Nanobody designs against a bacterial anti-sigma factor antagonist

The target was a bacterial anti-sigma factor antagonist. Its binding site was a largely hydrophobic helical surface, bordered by a loop carrying a tyrosine, an isoleucine and a serine.

Target sequence: MSNFSVHSRAAHSAHDVAVHVLDLEGELDAHTASDLEAAFEQCRAEDHHHIIVNGADLDYISSAGLGVFMAYVEDVREAGGDIKIANLKPKVYNVFDLLGFPMLFDIEDTEEEALARFEENAEDAPEPSDAPGENRIA

Starting nanobody (VHH, 118 residues): QWQLVESGGGLVQAGGSLRLSCTASGFTFGIAIMGWYRQTAGNEREWVAFILDGGITNYADSVKGRFTISRDNAKNTVYLQMNSLKPEDTAVYYCAAVPDDGDQETHWGQGTPVTVSS

The two are predicted to dock like this:
């Protein structure tokens, strides 16, 4: 049985935008994907639509795990929010990058950067001064 | 050892079609996360499409509606059907695979060149 856990916590941006963070730990595969599904369902039930998935302790992701991200992101965006991803380890990031996830999701090096992305929609056209490639070195 | 071999590239006029194939060998499980990339000289590889072993697909906006990815697990082969080709689709196309069995090391093919003449 794969070890995997999701730890849920609140966070706030510098401008007090409420954000919900899901800390992933272990291996996200076909046996554990339902735990992430349950976490996204809980966010929906509690009206948490600004979500950061923190991958600092995520060691592995399978196609089943990637499918969970794909299954939930449209619903979250339709509710006015987003799922942003932060702190991916280089091995896991390479899987996301292979599949074009940086074109589909905001993936940031740090949780702080992901939090800041929730603030940018209120003020200006996005003009990232740090190209994603600088922060994706595996 | 893994090998990925692309084929089907070539010269085609704008508006035409090509079908790329990528056949995996040395990989005995048939479970892999598969994708297609393309690269022009002096630029980074650009993601084109992916297909998960459960059949979920997605495409870069620049090719959506024109390209279709599919897989034949019995032949260990992934396909990219490219329709309505444009000169900006000119690139070397690479197949990529990540084993879905714990290793997660990305495996790349050698590339197959596609030239779309205006």
């Amino acid at each position: 049985m794969s070890n995997f856990s999701v730890h849920s916590r609140a966070a706030h941006s510098a401008h007090d935008v409420a954000v919900h963070v899901l800390d992933l730990e272990g291996e996200l595969d076909a046996h554990t994907a339902s735990d992430l599904e349950a976490a996204f369902e809980q966010c929906r039930a509690e009206d948490h639509h600004h979500i950061i998935v923190n991958g600092a302790d995520l060691d592995y992701i399978s196609s089943a795990g990637l499918g969970v991200f794909m299954a939930y992101v449209e619903d979250v965006r339709e509710a006015g929010g987003d799922i942003k991803i932060a702190n991916l380890k280089p091995k896991v990031y390479n899987v996301f990058d292979l599949l074009g996830f940086p074109m589909l999701f905001d993936i940031e090096d740090t949780e702080e950067e992901a939090l800041a992305r929730f603030e940018e929609n209120a003020e200006d056209a996005p003009e990232p001064s740090d190209a994603p490639g600088e922060n994706r070195i595996a | 050892q893994w090998q990925l071999v692309e084929s089907g590239g070539g010269l085609v006029q704008a508006g035409g079609s090509l079908r790329l194939s990528c056949t995996a060998s040395g990989f005995t499980f048939g479970i892999a996360i598969m994708g297609w990339y393309r690269q022009t000289a002096g630029n980074e590889r650009e993601w084109v499409a992916f297909i998960l072993d459960g059949g979920i697909t997605n495409y870069a906006d620049s090719v959506k509606g024109r390209f279709t990815i599919s897989r034949d697990n019995a032949k260990n082969t992934v396909y990219l059907q490219m329709n309505s080709l444009k000169p900006e689709d000119t690139a070397v196309y690479y197949c990529a695979a990540v084993p879905d069995d714990g290793d997660q090391e990305t495996h790349w093919g050698q590339g197959t060149p596609v030239t779309v003449s205006s």

Residues are numbered sequentially along each chain, not by an antibody scheme. All structures, gains, losses and neutral effects described here were computed rather than measured.

In the starting complex, the binder's framework residues Tyr37, Trp47 and Trp108 gathered around target Leu98 and Leu99. CDR2 lay across target Ser63, Leu66 and Met70, while CDR3 reached target Tyr60, Ile61, Lys91 and Val95. Each design was made from, and compared with, the best one so far, called the baseline.

The first design combined Asp53Arg, Asn58Ala and Gln104Ile. In CDR2, Asp53 had hydrogen-bonded to target Ser63, and Asn58 had rested against target Met70 and Leu104. In CDR3, Gln104 had contacted target Tyr60 and Val95 and bonded to the Ile61 backbone. This variant was predicted to bind much worse, and it had no reliable pose. Ile cannot form a side-chain hydrogen bond, which may have contributed.

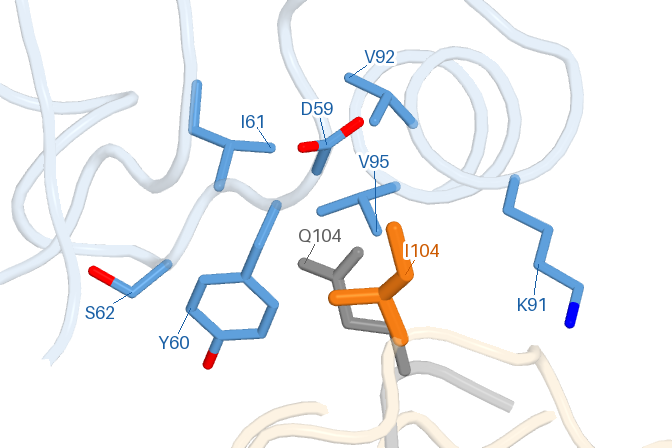
Gln104Ile near target Tyr60, Ile61 and Val95, with the old side chain gray, the new one orange and target residues blue. Only one of the repeated predictions is pictured each time, with dashes for its possible hydrogen bonds; the discussion ignores those that don't recur across predictions.

Next came Leu52His and Ile56Gln in CDR2, with Gly102Glu in CDR3. Leu52 had leaned on target Ser63 and Leu66, Ile56 had grazed target Gly67, and the Gly102 backbone had bonded to target Lys91. What these replacements did to predicted binding was weaken it greatly. The binder could not be placed with confidence, though putting polar groups against a hydrophobic helix face was one plausible cost.

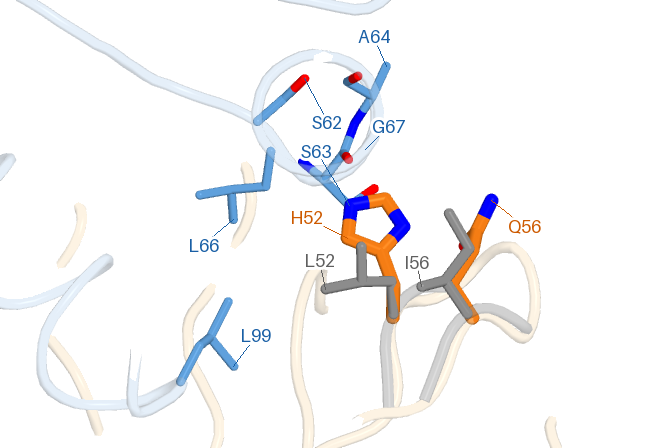
Leu52His and Ile56Gln laid onto the earlier design's pose, near target Ser63, Leu66 and Gly67.

Ile31Leu in CDR1 was tried with Asp103Thr and Gln104Asn in CDR3. Ile31 had lacked a steady contact, the Asp103 backbone had bonded to target Lys91, and Gln104 had met target Tyr60, Ile61 and Val95. Taken as a whole, the variant was expected to bind more tightly, and it became the baseline. Asn104 kept the glutamine's contacts and added target Lys91. Thr103 lost the backbone bond, Leu31 brushed target Ser63, and binder Asp53 engaged that serine more fully. The shorter amide may have fitted better, but its contribution was not isolated.

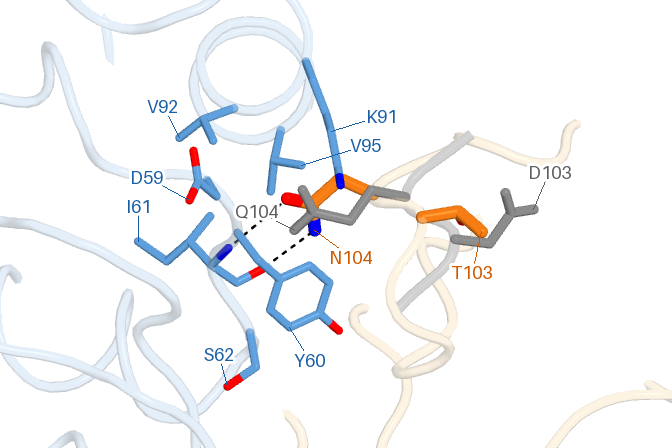
Gln104Asn and Asp103Thr near target Tyr60, Ile61, Lys91 and Val95.

Pro99Thr and Asn104Ile both changed CDR3. Pro99 had lightly touched target Tyr60, while Asn104 had sat among target Tyr60, Lys91 and Val95, bonded to the Ile61 backbone. The computed outcome against the baseline was a large loss. No dependable pose emerged; removing the amide or freeing the loop from proline's constraint could have been responsible.

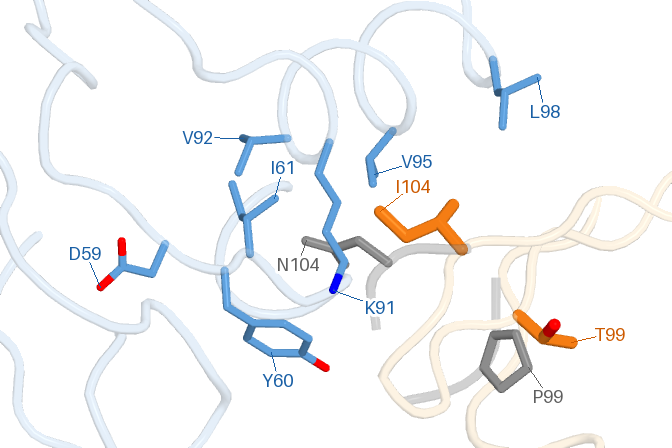
Asn104Ile and Pro99Thr near target Tyr60, Ile61 and Val95.

Asn58Asp was paired with Thr106Arg in CDR3. Asn58 by then only skimmed target Met70 and Leu104, and Thr106 lay against target Leu98. This variant was predicted to bind worse. Asp58 contacted target Leu104, and Arg106 kept target Leu98 while adding a hydrogen bond to Asn94 and a salt bridge with Asp97. However, binder Trp108 lost its packing against target Leu98, suggesting that the new polar contacts did not repay the disturbed hydrophobic one.

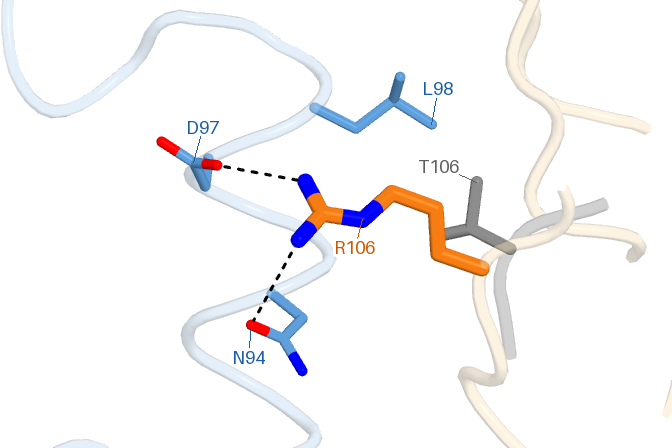
Thr106Arg near target Asn94, Asp97 and Leu98.

Asp53Thr came with Val98Ile in CDR3. Asp53 had held target Ser63 through backbone and side-chain hydrogen bonds, and Val98 had just reached target Val95 and Leu98. What the pair did to modelled binding was leave it about as it was, so the baseline stayed. Thr53 reproduced the aspartate's contacts, suggesting that charge was unnecessary there. Ile98 packed more fully against both target residues, without a net benefit for the pair.

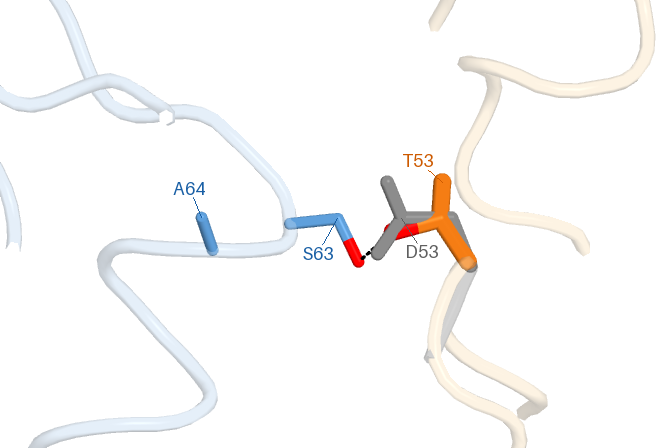
Asp53Thr near target Ser63 and Ala64.

Val98Ile was then combined with Thr106Ala. Val98 had grazed target Val95 and Leu98, and Thr106 had rested on that same leucine. Taken together, these replacements were expected to tighten binding, and both were carried forward. Ile98 and Ala106 made only light contacts, which did not explain the gain. A smaller side chain at 106 may have left room for the larger one at 98.

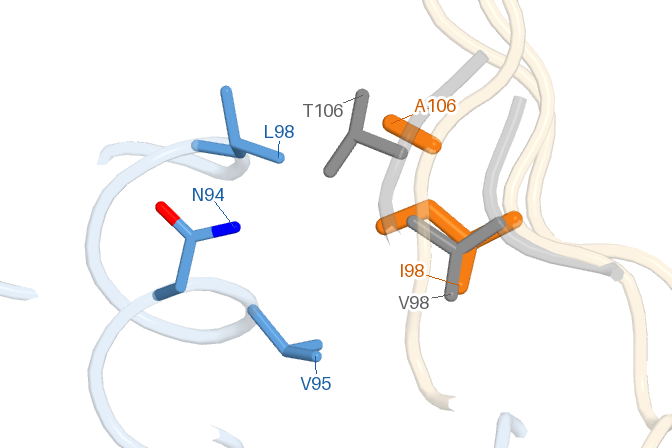
Val98Ile and Thr106Ala near target Asn94, Val95 and Leu98.

Ile33Leu in CDR1 accompanied Thr103Tyr. Ile33 had nestled against target Ser63, Leu66 and Leu99, while Thr103 had brushed target Tyr60 and Lys91. The predicted outcome against the baseline was a loss. Both new residues kept those contacts, and binder Ala96 and Ile98 gained packing against target Leu98. The backbone bond from binder Gly102 to target Lys91 disappeared, however, perhaps reflecting an unfavorable shift in CDR3.

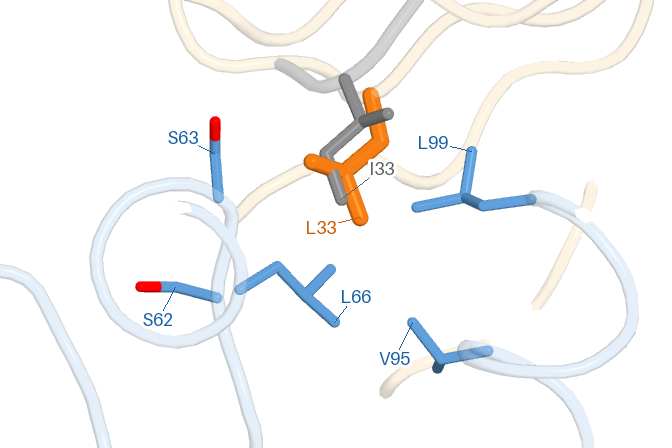
Ile33Leu near target Ser63, Leu66 and Leu99.

Gly30Ser in CDR1 was tried with Asp53Gly. Gly30 had made no lasting contact, whereas Asp53 had lain against target Ser63 and bonded to it through backbone and side chain. This variant was predicted to bind better and became the baseline. Ser30 found no steady partner, Gly53 kept only the backbone bond, and binder Asn58 lost its packing against target Met70. The contacts did not account for the gain, although glycine may have eased the CDR2 turn.

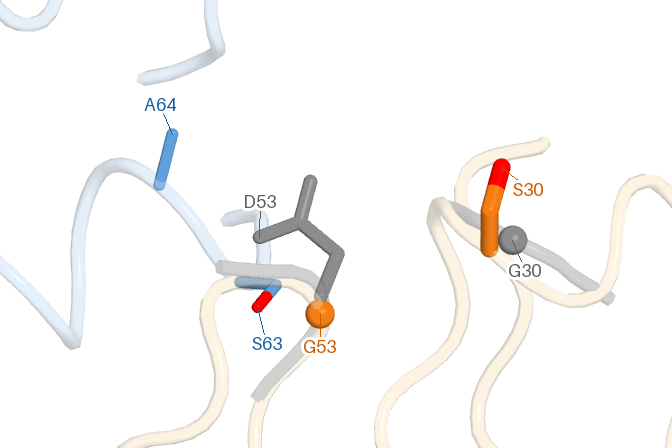
Asp53Gly and Gly30Ser, shown with target Ser63 and Ala64.

Gly54Leu and Gly102Met added side chains to CDR2 and CDR3. Gly54 had skimmed target Ser63, and the Gly102 backbone had bonded to target Lys91. What they did to computed binding was leave it essentially unchanged, and neither was kept. Leu54 remained marginal, while Met102 preserved the bond and reached target Glu27 and Tyr60. These positions apparently had room for extra bulk but gained little from it.

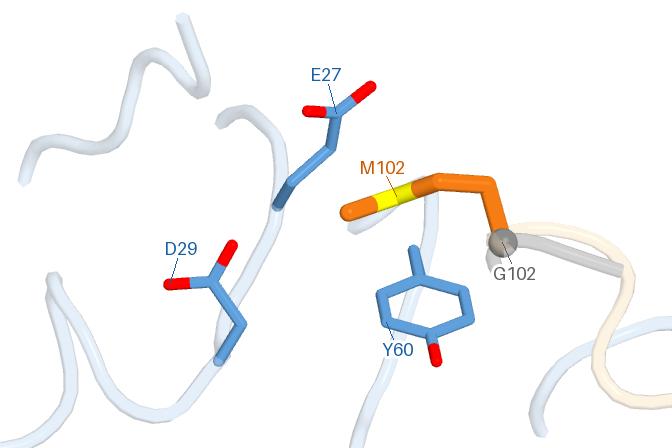
Gly102Met near target Glu27, Asp29 and Tyr60.

Another design carried Gly53Leu, Gly102Trp and Asn104Val. The glycine backbones had bonded to target Ser63 and Lys91 respectively, and Asn104 to the backbone of target Ile61. Taken as a whole, the variant was expected to bind far less tightly. Leu53 kept its bond, but Trp102 exchanged its own for contact with target Glu27, and Val104 lost target Tyr60 and Ile61. The loss of both CDR3 hydrogen bonds was a likely cause.

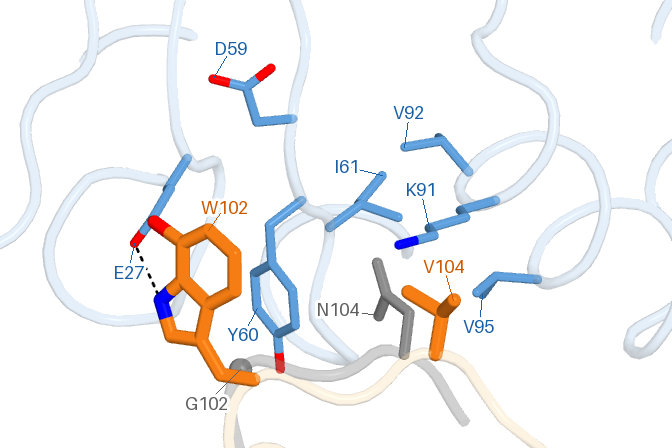
Asn104Val and Gly102Trp near target Glu27, Tyr60, Ile61 and Lys91.

Leu52Trp was paired with Ala106Gly. Leu52 had rested on target Leu66, and Ala106 had lightly touched target Leu98. The modelled outcome against the baseline was a large loss, with no trustworthy pose. Tryptophan may have crowded the target helix, or glycine may have loosened CDR3.

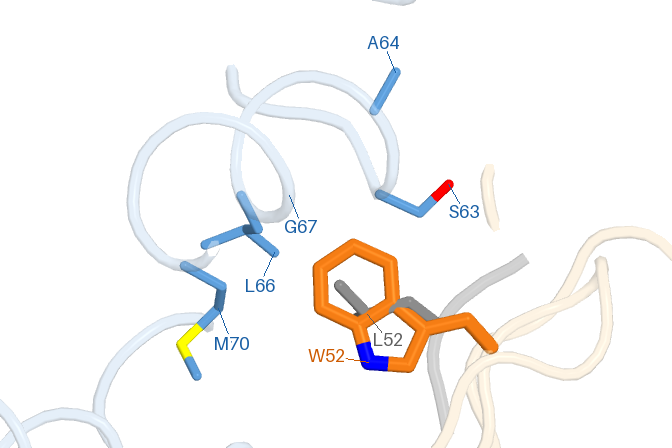
Leu52Trp near target Ser63, Leu66, Gly67 and Met70.

Thr103Glu and Asn104Tyr changed neighboring residues. Thr103 had grazed target Tyr60 and Lys91, while Asn104 had contacted both, along with target Ile61 and Val95. This variant was predicted to bind much worse. Tyr104 nevertheless kept the hydrogen bond and added packing against target Ile61 and Val92, while Glu103 only brushed target Lys91. The contacts left the loss unexplained; strain from the ring or a poorly placed charge was possible.

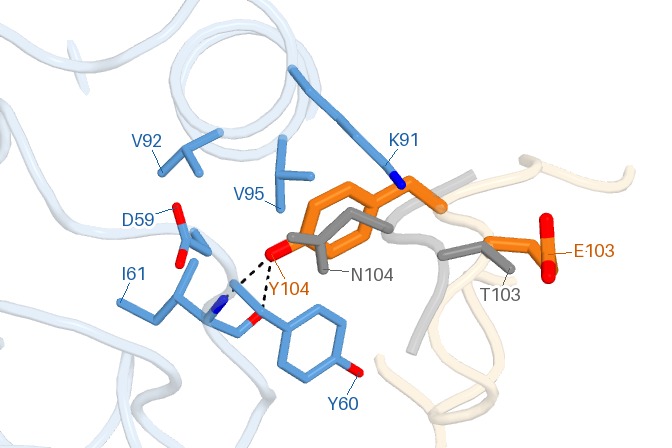
Asn104Tyr and Thr103Glu near target Tyr60, Ile61, Lys91 and Val92.

Gly53Leu was next combined with Ile98Pro and Pro99Lys. Gly53 had bonded to target Ser63, Ile98 had leaned on target Leu98, and Pro99 had skimmed target Tyr60. What these replacements did to predicted binding was weaken it sharply. Pro98 met target Ser63, Val95, Leu98 and Leu99, but Leu53 and Lys99 had no steady partners. Despite some new contacts elsewhere, binder Phe50, Leu52 and Asp100 lost their holds on target Leu99, Leu66 and Tyr60 respectively. Moving the proline may have reshaped CDR3 and shifted the interface.

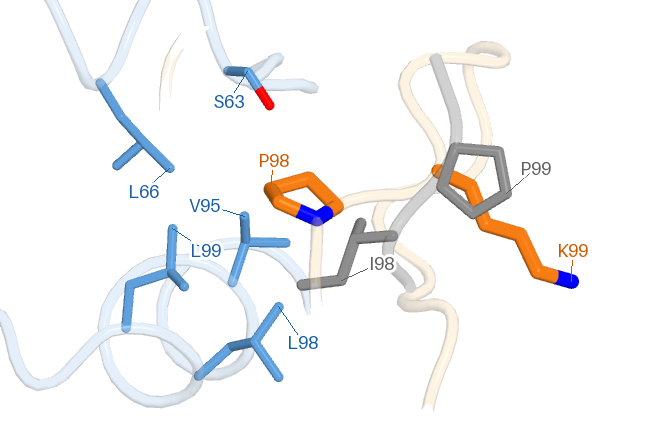
Ile98Pro and Pro99Lys near target Ser63, Val95, Leu98 and Leu99.

Asp100Ile, Gly102Leu and Thr103Asp all fell in CDR3. Asp100 had hydrogen-bonded to target Tyr60, Gly102 had bonded to target Lys91, and Thr103 had brushed both. Taken together, they were expected to make binding far weaker. The pose was uncertain, but replacing a hydrogen-bonding carboxylate with a hydrocarbon could have contributed.

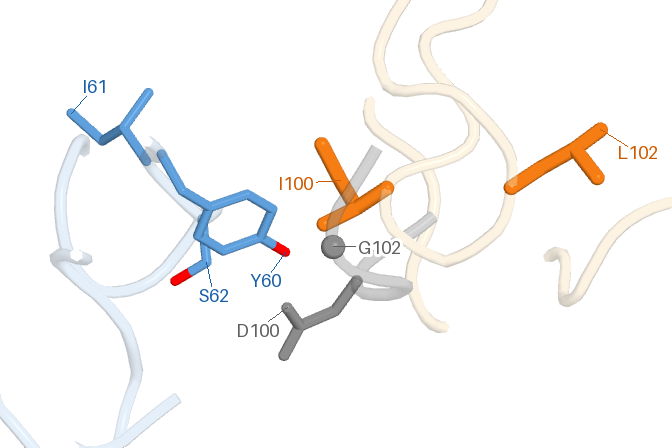
Asp100Ile and Gly102Leu near target Tyr60, Ile61 and Ser62.

Gly54Ser was tried with Asn104Ala. Gly54 had just reached target Ser63, and Asn104 had engaged target Tyr60, Ile61, Lys91 and Val95. The computed outcome against the baseline was a loss. Ser54 stayed peripheral, while Ala104 gave up target Val95 and the Ile61 hydrogen bond, probably the more costly change.

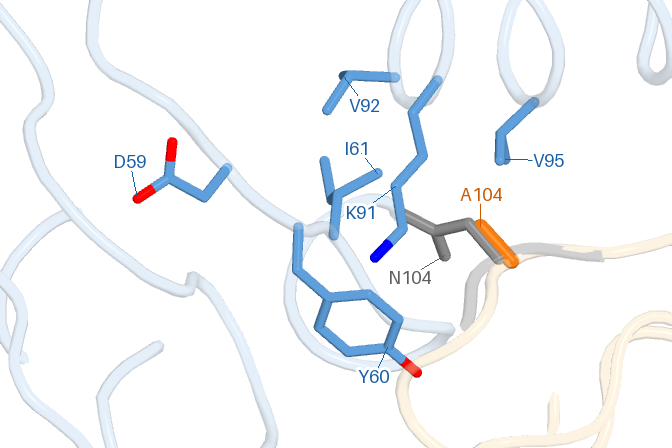
Asn104Ala near target Tyr60, Ile61, Lys91 and Val95.

The best design overall carried Gly30Ser, Ile31Leu, Asp53Gly, Val98Ile, Asp103Thr, Gln104Asn and Thr106Ala. It had a confidently modelled interface and was predicted to bind far better than the starting nanobody.

Final sequence: QWQLVESGGGLVQAGGSLRLSCTASGFTFSLAIMGWYRQTAGNEREWVAFILGGGITNYADSVKGRFTISRDNAKNTVYLQMNSLKPEDTAVYYCAAIPDDGTNEAHWGQGTPVTVSS

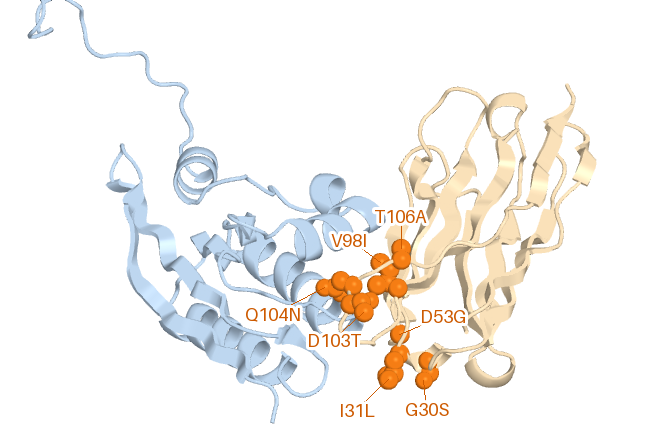
The whole final complex, with the target pale blue, the binder pale orange and side chains that differ from the start as orange spheres.

The predictions favored a hydrophobic core, with binder Tyr37, Trp47, Phe50, Ile98 and Trp108 around target Leu98 and Leu99, and aliphatic Ile33, Leu52 and Ile56 along the target helix from Ser63 to Met70. At the edge they favored hydrogen bonds, from the backbones of binder Gly53 and Gly102 to target Ser63 and Lys91, and from binder Asp100 to target Tyr60. The most consistent preference was a small amide at binder position 104, bonded to the target Ile61 backbone: every design with Ile, Val, Ala or Tyr there lost predicted affinity. Small residues, Gly at 53 and Ala at 106, also accompanied gains. Because replacements always came in groups, these preferences remained inferences, as did the binder changes the predictions disfavored: rings at 52, Arg or Gly at 106, removal of Pro99, and extra contacts made at the expense of existing packing or hydrogen bonds.